# Fitting a minibinder to an AraC effector-binding domain

A surface that mixes aromatic and aliphatic side chains with charged ones poses a chemical problem: a binder must cover the oily parts without stranding polar groups away from water. Here that surface belonged to an AraC effector-binding domain-containing protein from Paenibacillus, and the binder had 77 residues. All structures and effects on binding were computed, not measured.

Target: MEIRFERWPSWRIAYIRRRGPYGAGNIQTMEALKGWARAHKLLHHSTAILGIAQDNPDITPPEHCRYDAGIILPDADSDEGRLLSKEIPMPWDDHIHQGKLAEGEYLVCKIKHTAEHIEQAWKRIFQAVEHHGYRMDHKPVIERYSEDLVSEGYCELCVPVSG

Starting binder: MKLSRLEYSDYVFMLENFDQFKEYFRAFGFSEEEIEELREDLKRARDTGELDKKNFKRLREGQRKIGIFGSLFNFKF

Predicted starting complex, target first:
Amino acid sequence: MEIRFERWPSWRIAYIRRRGPYGAGNIQTMEALKGWARAHKLLHHSTAILGIAQDNPDITPPEHCRYDAGIILPDADSDEGRLLSKEIPMPWDDHIHQGKLAEGEYLVCKIKHTAEHIEQAWKRIFQAVEHHGYRMDHKPVIERYSEDLVSEGYCELCVPVSG
Amino acid sequence: MKLSRLEYSDYVFMLENFDQFKEYFRAFGFSEEEIEELREDLKRARDTGELDKKNFKRLREGQRKIGIFGSLFNFKF
């Protein structure tokens, strides 16, 4: 299991939000986002898909928990981004929103996409945060998926940090 | 206990995809016997719209352990 530091810029995202208990519903939300992205030919080799746990389920009532399944869009000031944002309305589905993921600093743990390795990743990330003197930021924990990693059976757990 | 519309939908989804949810329950320490009991709980939930308090609590605990992760299945682009 590999852990590294990354600084992320602000990104534009298209996303689906579910309000309700985390668990099977988060999986359904991610599948819905992927279906939408695939239908609109937004899934490319360089595409990043994010699972964003907006709330802490330990302190937020289950009915108020928010999960965002999202896809990173081209930069707004790129040629592709300007065309997307100004000229062509996004194909409407009432559940698809546009937003921004704020810039931030993350510890990124590359993990095998299995329940066992996900459980272990939390321990390793907490140890790395304490060992390096980082503090966990109050921003959401993020799952990140890319084609290259997924083809090898991996994903990334991204924990916001400061310090 | 009567299930909310959202809970019912989640439990039906879990039942329809139970083979993959089993891997998470194993990883979080459920025995094979407990996993089969969860499956039967999900069937009762689908068929009646209700669960007794103990079974409801058990299913909620399993879901809490899955928690924040939204991608358990084969991730295809």

The binder met the target through its first and third helices and a C-terminal loop. Each variant was built on, and compared with, the best design so far, called the template.

## 1. I68G

The loop mutation I68G was expected to leave affinity essentially unchanged, and the template was kept. The binder's Ile68 had rested against the target's Tyr22, Ala53 and Trp122. Glycine gave up that packing but made a backbone hydrogen bond to the target's Asn26, which may have compensated.

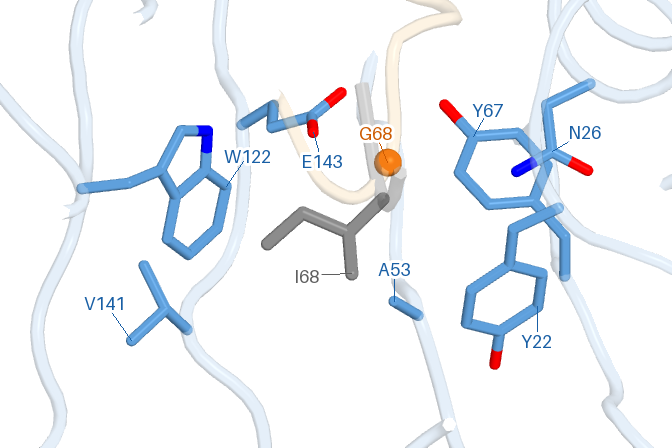
Position 68 in I68G, with the old side chain in gray, the new residue in orange and target residues, including Tyr22, Asn26, Ala53 and Trp122, in blue. These views use one predicted model apiece and draw its polar contacts as dashes; the text counts only contacts that most of the models share.

## 2. F13A

With F13A, in the first helix, predicted affinity fell sharply. The binder's Phe13 had covered the target's Ile27 and Gln28, and with alanine no reliable binding arrangement emerged. A methyl group was presumably too small to replace the ring.

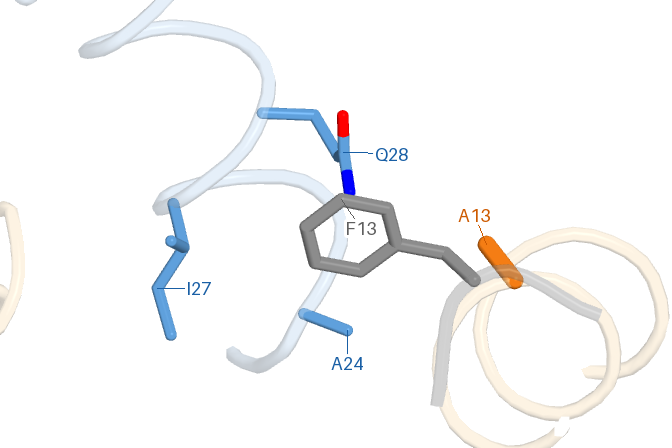
F13A beside the target's Ala24, Ile27 and Gln28.

## 3. G67Q

G67Q, at the start of the loop, was expected to reduce affinity. The binder's Gly67 had hydrogen-bonded through its backbone to the target's Gly23 and Asn26. Glutamine kept the Asn26 bond and reached the target's Tyr22 and Pro57, but lost the bond to Gly23. Glycine's flexibility may have suited this close approach.

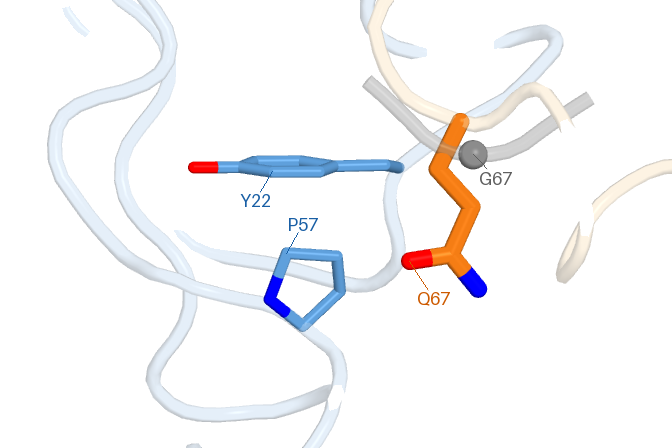
G67Q with the target's Tyr22 and Pro57.

## 4. F77M

Changing the last residue through F77M lowered the expected affinity. The binder's Phe77 had spread across the target's Thr47, Tyr145, Ser146, Glu147 and Val150. Methionine held on to Glu147 and Val150 and added Ile49, but left the rest, suggesting that a slender chain covered this patch less well than a flat ring.

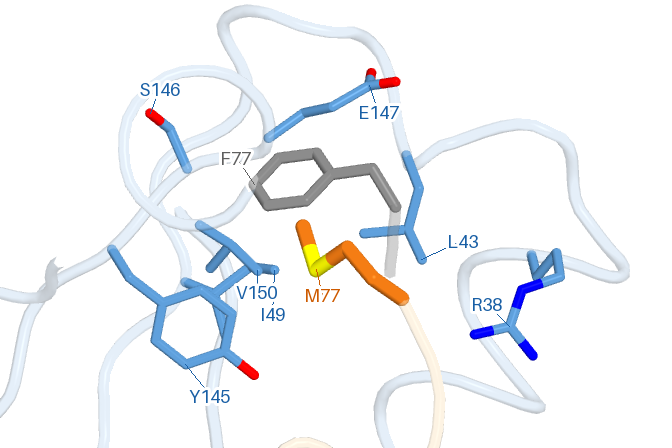
F77M among the target's Ile49, Tyr145, Ser146, Glu147 and Val150.

## 5. L72M

The loop mutation L72M was expected to enhance affinity. The binder's Leu72 had only grazed the target's His113. Methionine settled against the target's Ile118, Glu143, Tyr145, Cys155 and Leu157, and its backbone hydrogen-bonded to Tyr145. An unbranched, flexible side chain apparently entered a largely nonpolar recess that leucine had missed. This variant became the template.

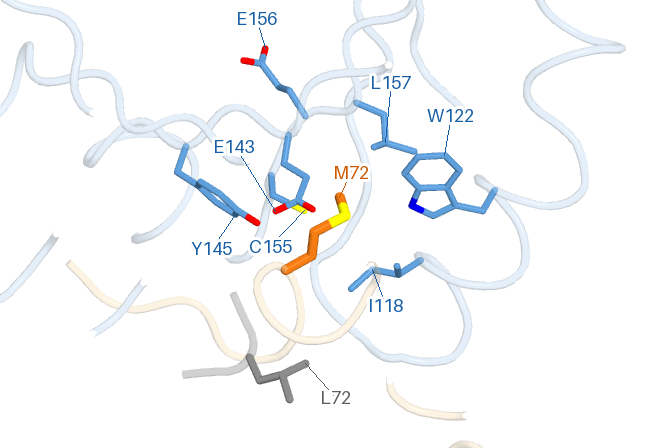
L72M near the target's Ile118, Glu143, Tyr145, Cys155 and Leu157, with the old binder laid onto the new pose.

## 6. I66S and M72F

Combining I66S, in the third helix, with M72F was expected to reduce affinity greatly. The binder shifted, and its residue 66 traded contact with the target's Gly23 for packing on Ile118 and a backbone hydrogen bond to Trp122. Phe72 merely brushed the target's His113 and Tyr145. The rigid ring may have fitted methionine's recess poorly, though either mutation could have been responsible.

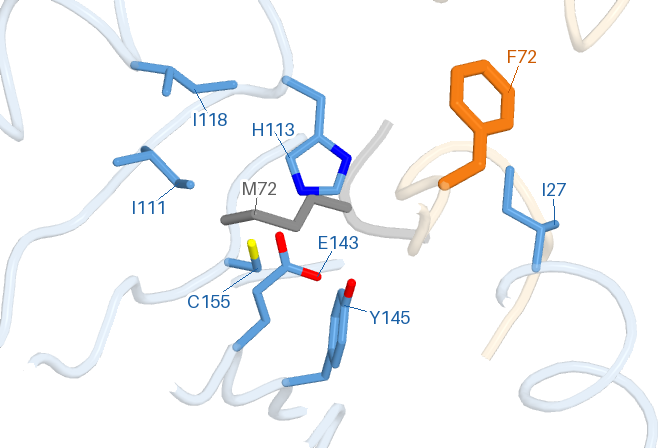
M72F with the target's His113, Ile118, Glu143, Tyr145 and Cys155.

## 7. I68Y and F73W

Two loop mutations, I68Y and F73W, together weakened predicted binding. The binder's Tyr68 kept the target's Tyr22 and gained Pro57, but lost Ala53 and Trp122. Trp73 left the target's Thr114 and Ala115 for Ile27 and a backbone hydrogen bond to His113. Since glycine had been tolerated at 68, added bulk seemed a likelier cause than the loss of isoleucine.

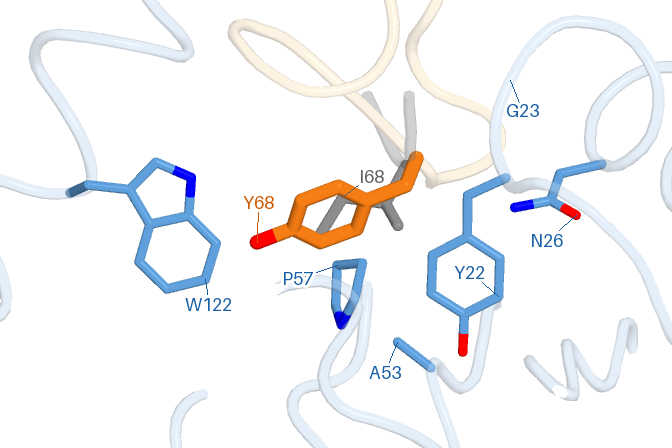
I68Y near the target's Tyr22, Ala53, Pro57 and Trp122.

## 8. F28M

A large drop in affinity was expected for F28M, in the first helix. The binder's Phe28 had leaned on the target's Glu119, whereas methionine found no lasting partner and the binder moved. That contact had also vanished in I68G without penalty, so it hardly explained the result. The ring may instead have supported the binder's own fold.

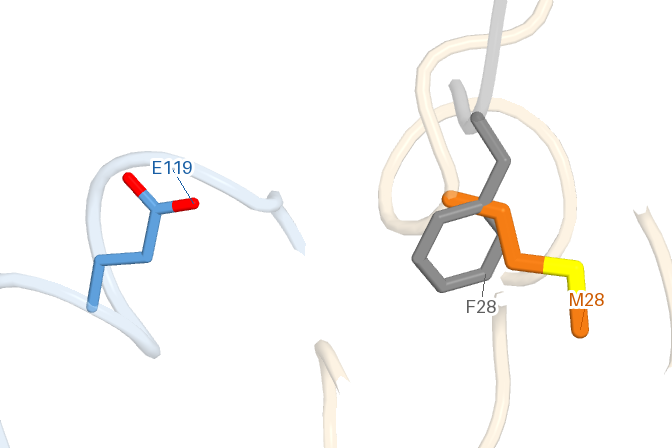
F28M beside the target's Glu119.

## 9. F21S and F77Y

F21S in the first helix, paired with F77Y at the terminus, was expected to reduce affinity severely, and no dependable complex was modelled. The binder's Phe21 had covered the target's Ala24 and Ile27, while Phe77 had occupied the patch around Ile49 and Val150. Both mutations brought a hydroxyl to a nonpolar contact, and serine also removed a ring, but their effects could not be separated.

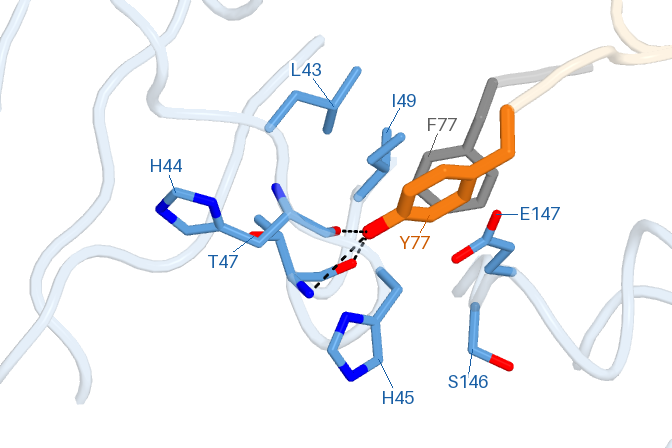
F77Y with the target's Leu43, Thr47, Ile49, Ser146 and Glu147.

## 10. L6A and A27R

The first-helix pair L6A and A27R also gave far lower expected affinity, with no trustworthy placement on the target. The binder's Leu6 had lain along the target's Arg18, and its Ala27 against the target's Ala115. Shortening the former may have removed useful packing, or a long, charged arginine may have crowded the latter contact.

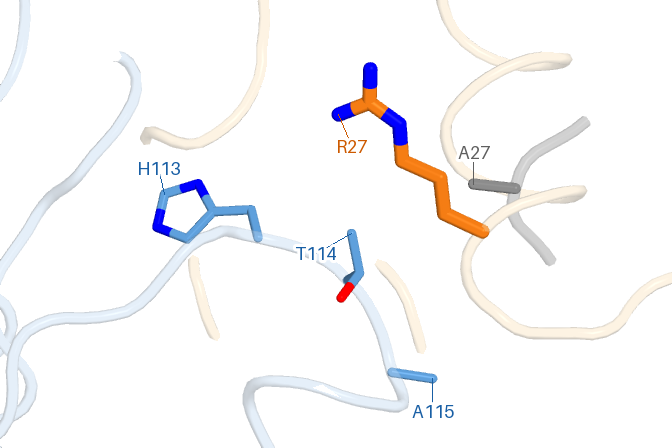
A27R near the target's His113, Thr114 and Ala115.

## 11. F69H

In the loop, F69H was expected to reduce affinity. Like phenylalanine, the binder's His69 sat against the target's Ile118 and Trp122, and it added hydrogen bonds to Trp122 and Glu143. Those bonds perhaps failed to repay the cost of taking a smaller, more polar ring out of water.

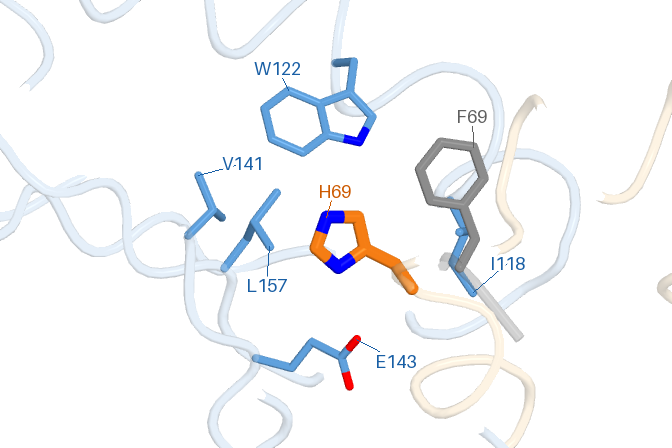
F69H among the target's Ile118, Trp122 and Glu143.

## 12. S9N and M72W

Predicted affinity declined when S9N, in the first helix, accompanied M72W. The binder's residue 9 scarcely reached the target's Gln28 in either form. Trp72 abandoned the recess, hydrogen-bonding instead to the target's Glu31 and, through its backbone, to His113. As with phenylalanine, this suggested a poor fit for rings at 72, although neither was tested alone.

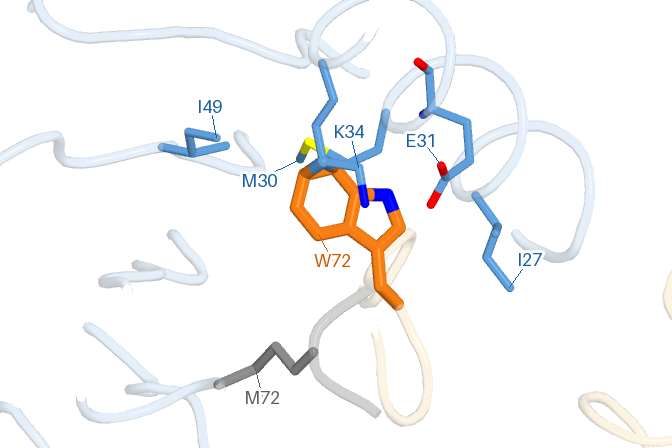
M72W near the target's Ile27, Met30, Glu31 and Lys34, with the old binder laid onto the new pose.

## 13. F77H

F77H was expected to reduce affinity drastically. The binder's Phe77 had contacted the target's Thr47, Ile49, Tyr145, Ser146, Glu147 and Val150; histidine held none of them steadily, and the binder changed position. Together with the milder loss for methionine, this suggested that the patch favored both nonpolar character and a broad ring.

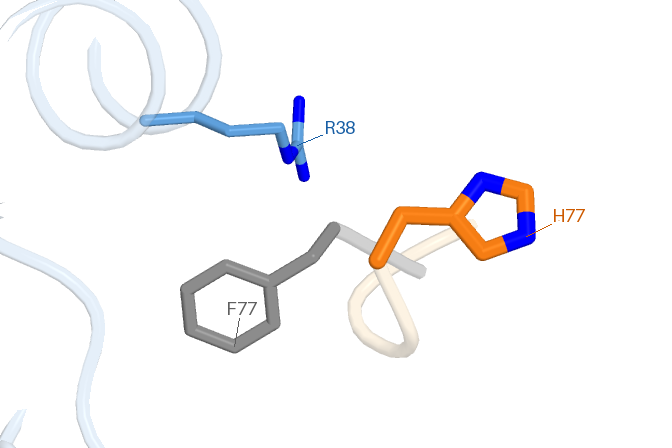
F77H with the target's Arg38, the old binder laid onto the new pose.

## 14. F21I and F69L

Replacing two rings with aliphatic chains, through F21I and F69L, lowered the expected affinity. The binder's Ile21 lost the target's Ala24 and only skimmed Ile27, while Leu69 retained the target's Ile118 and Trp122. The thinner packing at 21 offered a plausible cause, though leucine may have contributed.

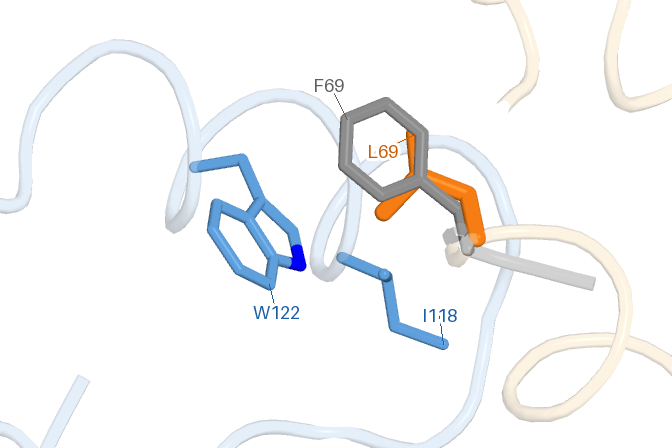
F69L against the target's Ile118 and Trp122.

## 15. F69Y and F73L

Together, the loop mutations F69Y and F73L were expected to enhance affinity. The binder's residue 69 moved from the target's Ile118 and Trp122 to Tyr22, Ala53 and Pro57, with a backbone hydrogen bond to Asn26. Leu73 kept the target's Thr114 and exchanged Ala115 for His113 and Ile118.

The binder's Ile68 now also met the target's Ile118, and its Gly70 backbone bonded to Glu143, although its Gly67 lost the bond to Gly23. The rearranged loop seemingly matched both an aromatic and an aliphatic surface, but neither mutation could be credited alone. Both joined Met72 in the new template.

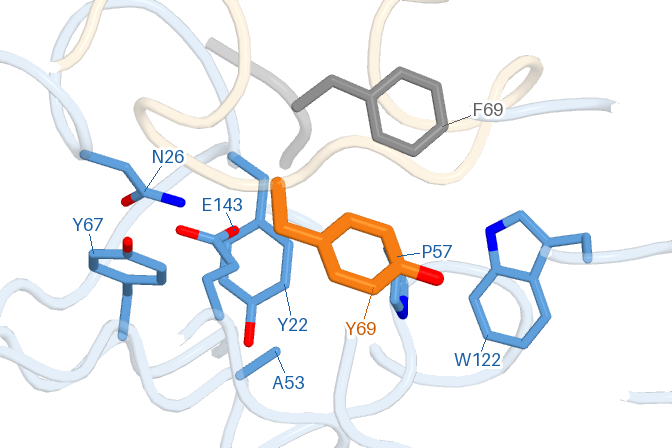
F69Y among the target's Tyr22, Asn26, Ala53, Pro57 and Trp122.

## 16. L6V and Y24W

L6V and Y24W, both in the first helix, were expected to reduce affinity. The binder's shorter Val6 made only glancing contact with the target's Arg18, where leucine had packed. Trp24 extended tyrosine's contact with the target's Ile27 to Gly23 and Ala24. Meanwhile the binder's Tyr69 lost the target's Tyr22 and Asn26, so the cost may have arisen partly in the loop.

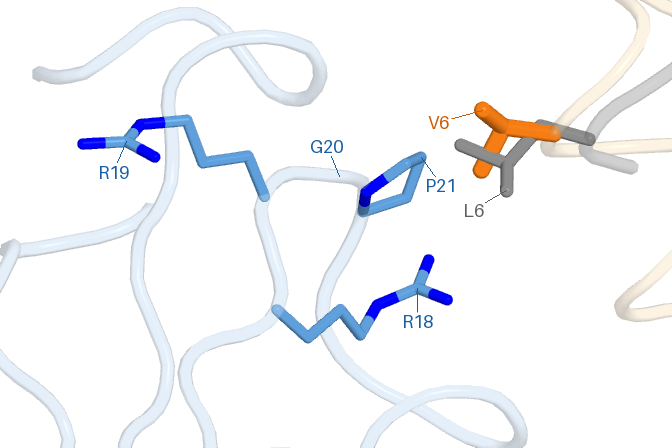
L6V beside the target's Arg18, Arg19, Gly20 and Pro21.

## 17. Q63E

Q63E, in the third helix, weakened predicted binding. The binder's Gln63 had packed on the target's Gly23 and hydrogen-bonded to its backbone. Glutamate kept the packing but bonded to the backbone of Ala24, and the binder's Tyr69 again left the target's Tyr22. A neutral amide, able to donate as well as accept hydrogen bonds, probably suited this spot better than a carboxylate.

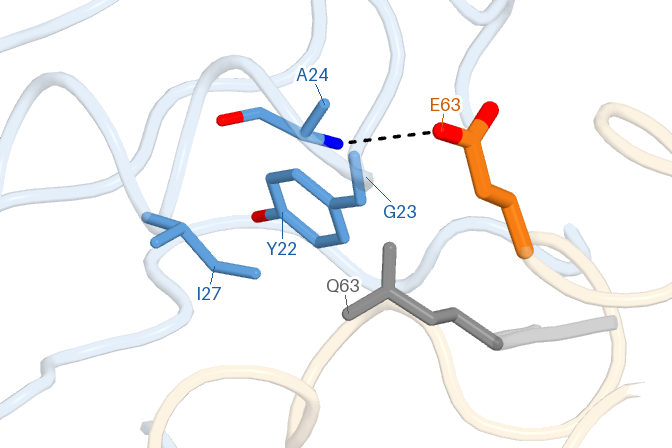
Q63E near the target's Tyr22, Gly23, Ala24 and Ile27.

## 18. G70A and N74M

The loop pair G70A and N74M was expected to reduce affinity steeply. The binder's Ala70 lost glycine's backbone hydrogen bond to the target's Glu143, while Met74 packed on the target's Ile27, which asparagine had hardly reached. The loop may have needed glycine's freedom, but methionine could also have displaced it.

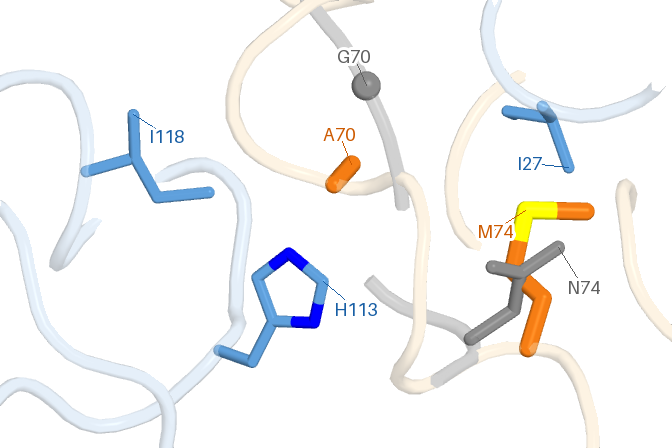
G70A and N74M with the target's Ile27, His113 and Ile118, the old binder laid onto the new pose.

## What the predictions favored

The best design was variant 15, carrying L72M, F69Y and F73L. Its interface was modelled with confidence, and its expected affinity was far above that of the starting binder.

Final binder: MKLSRLEYSDYVFMLENFDQFKEYFRAFGFSEEEIEELREDLKRARDTGELDKKNFKRLREGQRKIGIYGSMLNFKF

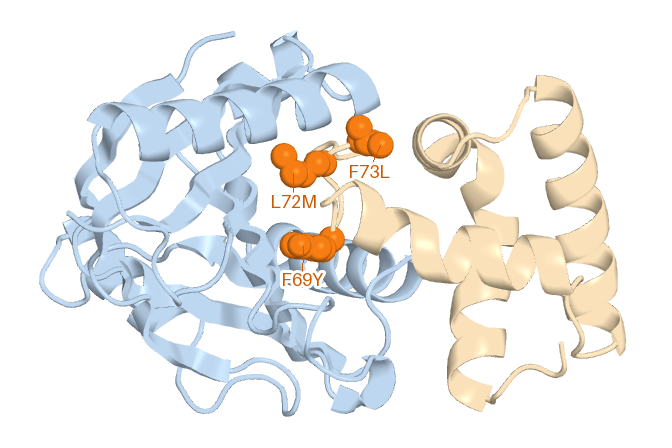
The final complex, with the target in pale blue, the binder in pale orange and side chains that differ from the start as orange spheres.

On the binder's first helix, the predictions favored phenylalanine at 13, and probably at 21, over the target's Ile27, along with Phe28 for less clear reasons. The binder's Leu6 and the salt-bridging Asp10 remained beside the target's Arg18. On the third helix, neutral glutamine was preferred at 63.

In the binder's loop, they favored flexible methionine at 72, reaching the target's Cys155 and Leu157, and phenylalanine at 77, by the target's Ile49, Tyr145 and Val150. Tyr69 and Leu73 were favored as a pair, with glycine retained at 67 and, less certainly, at 70. The binder's Phe75, which packed between the target's Met30 and Val150, went untested.

The predictions argued against shrinking Phe13, placing histidine at 69 or 77 and putting a negative charge at 63, and more tentatively against rings at 72. Extra hydrogen bonds did not by themselves raise expected affinity; this target appeared to reward nonpolar side chains whose shape matched each patch.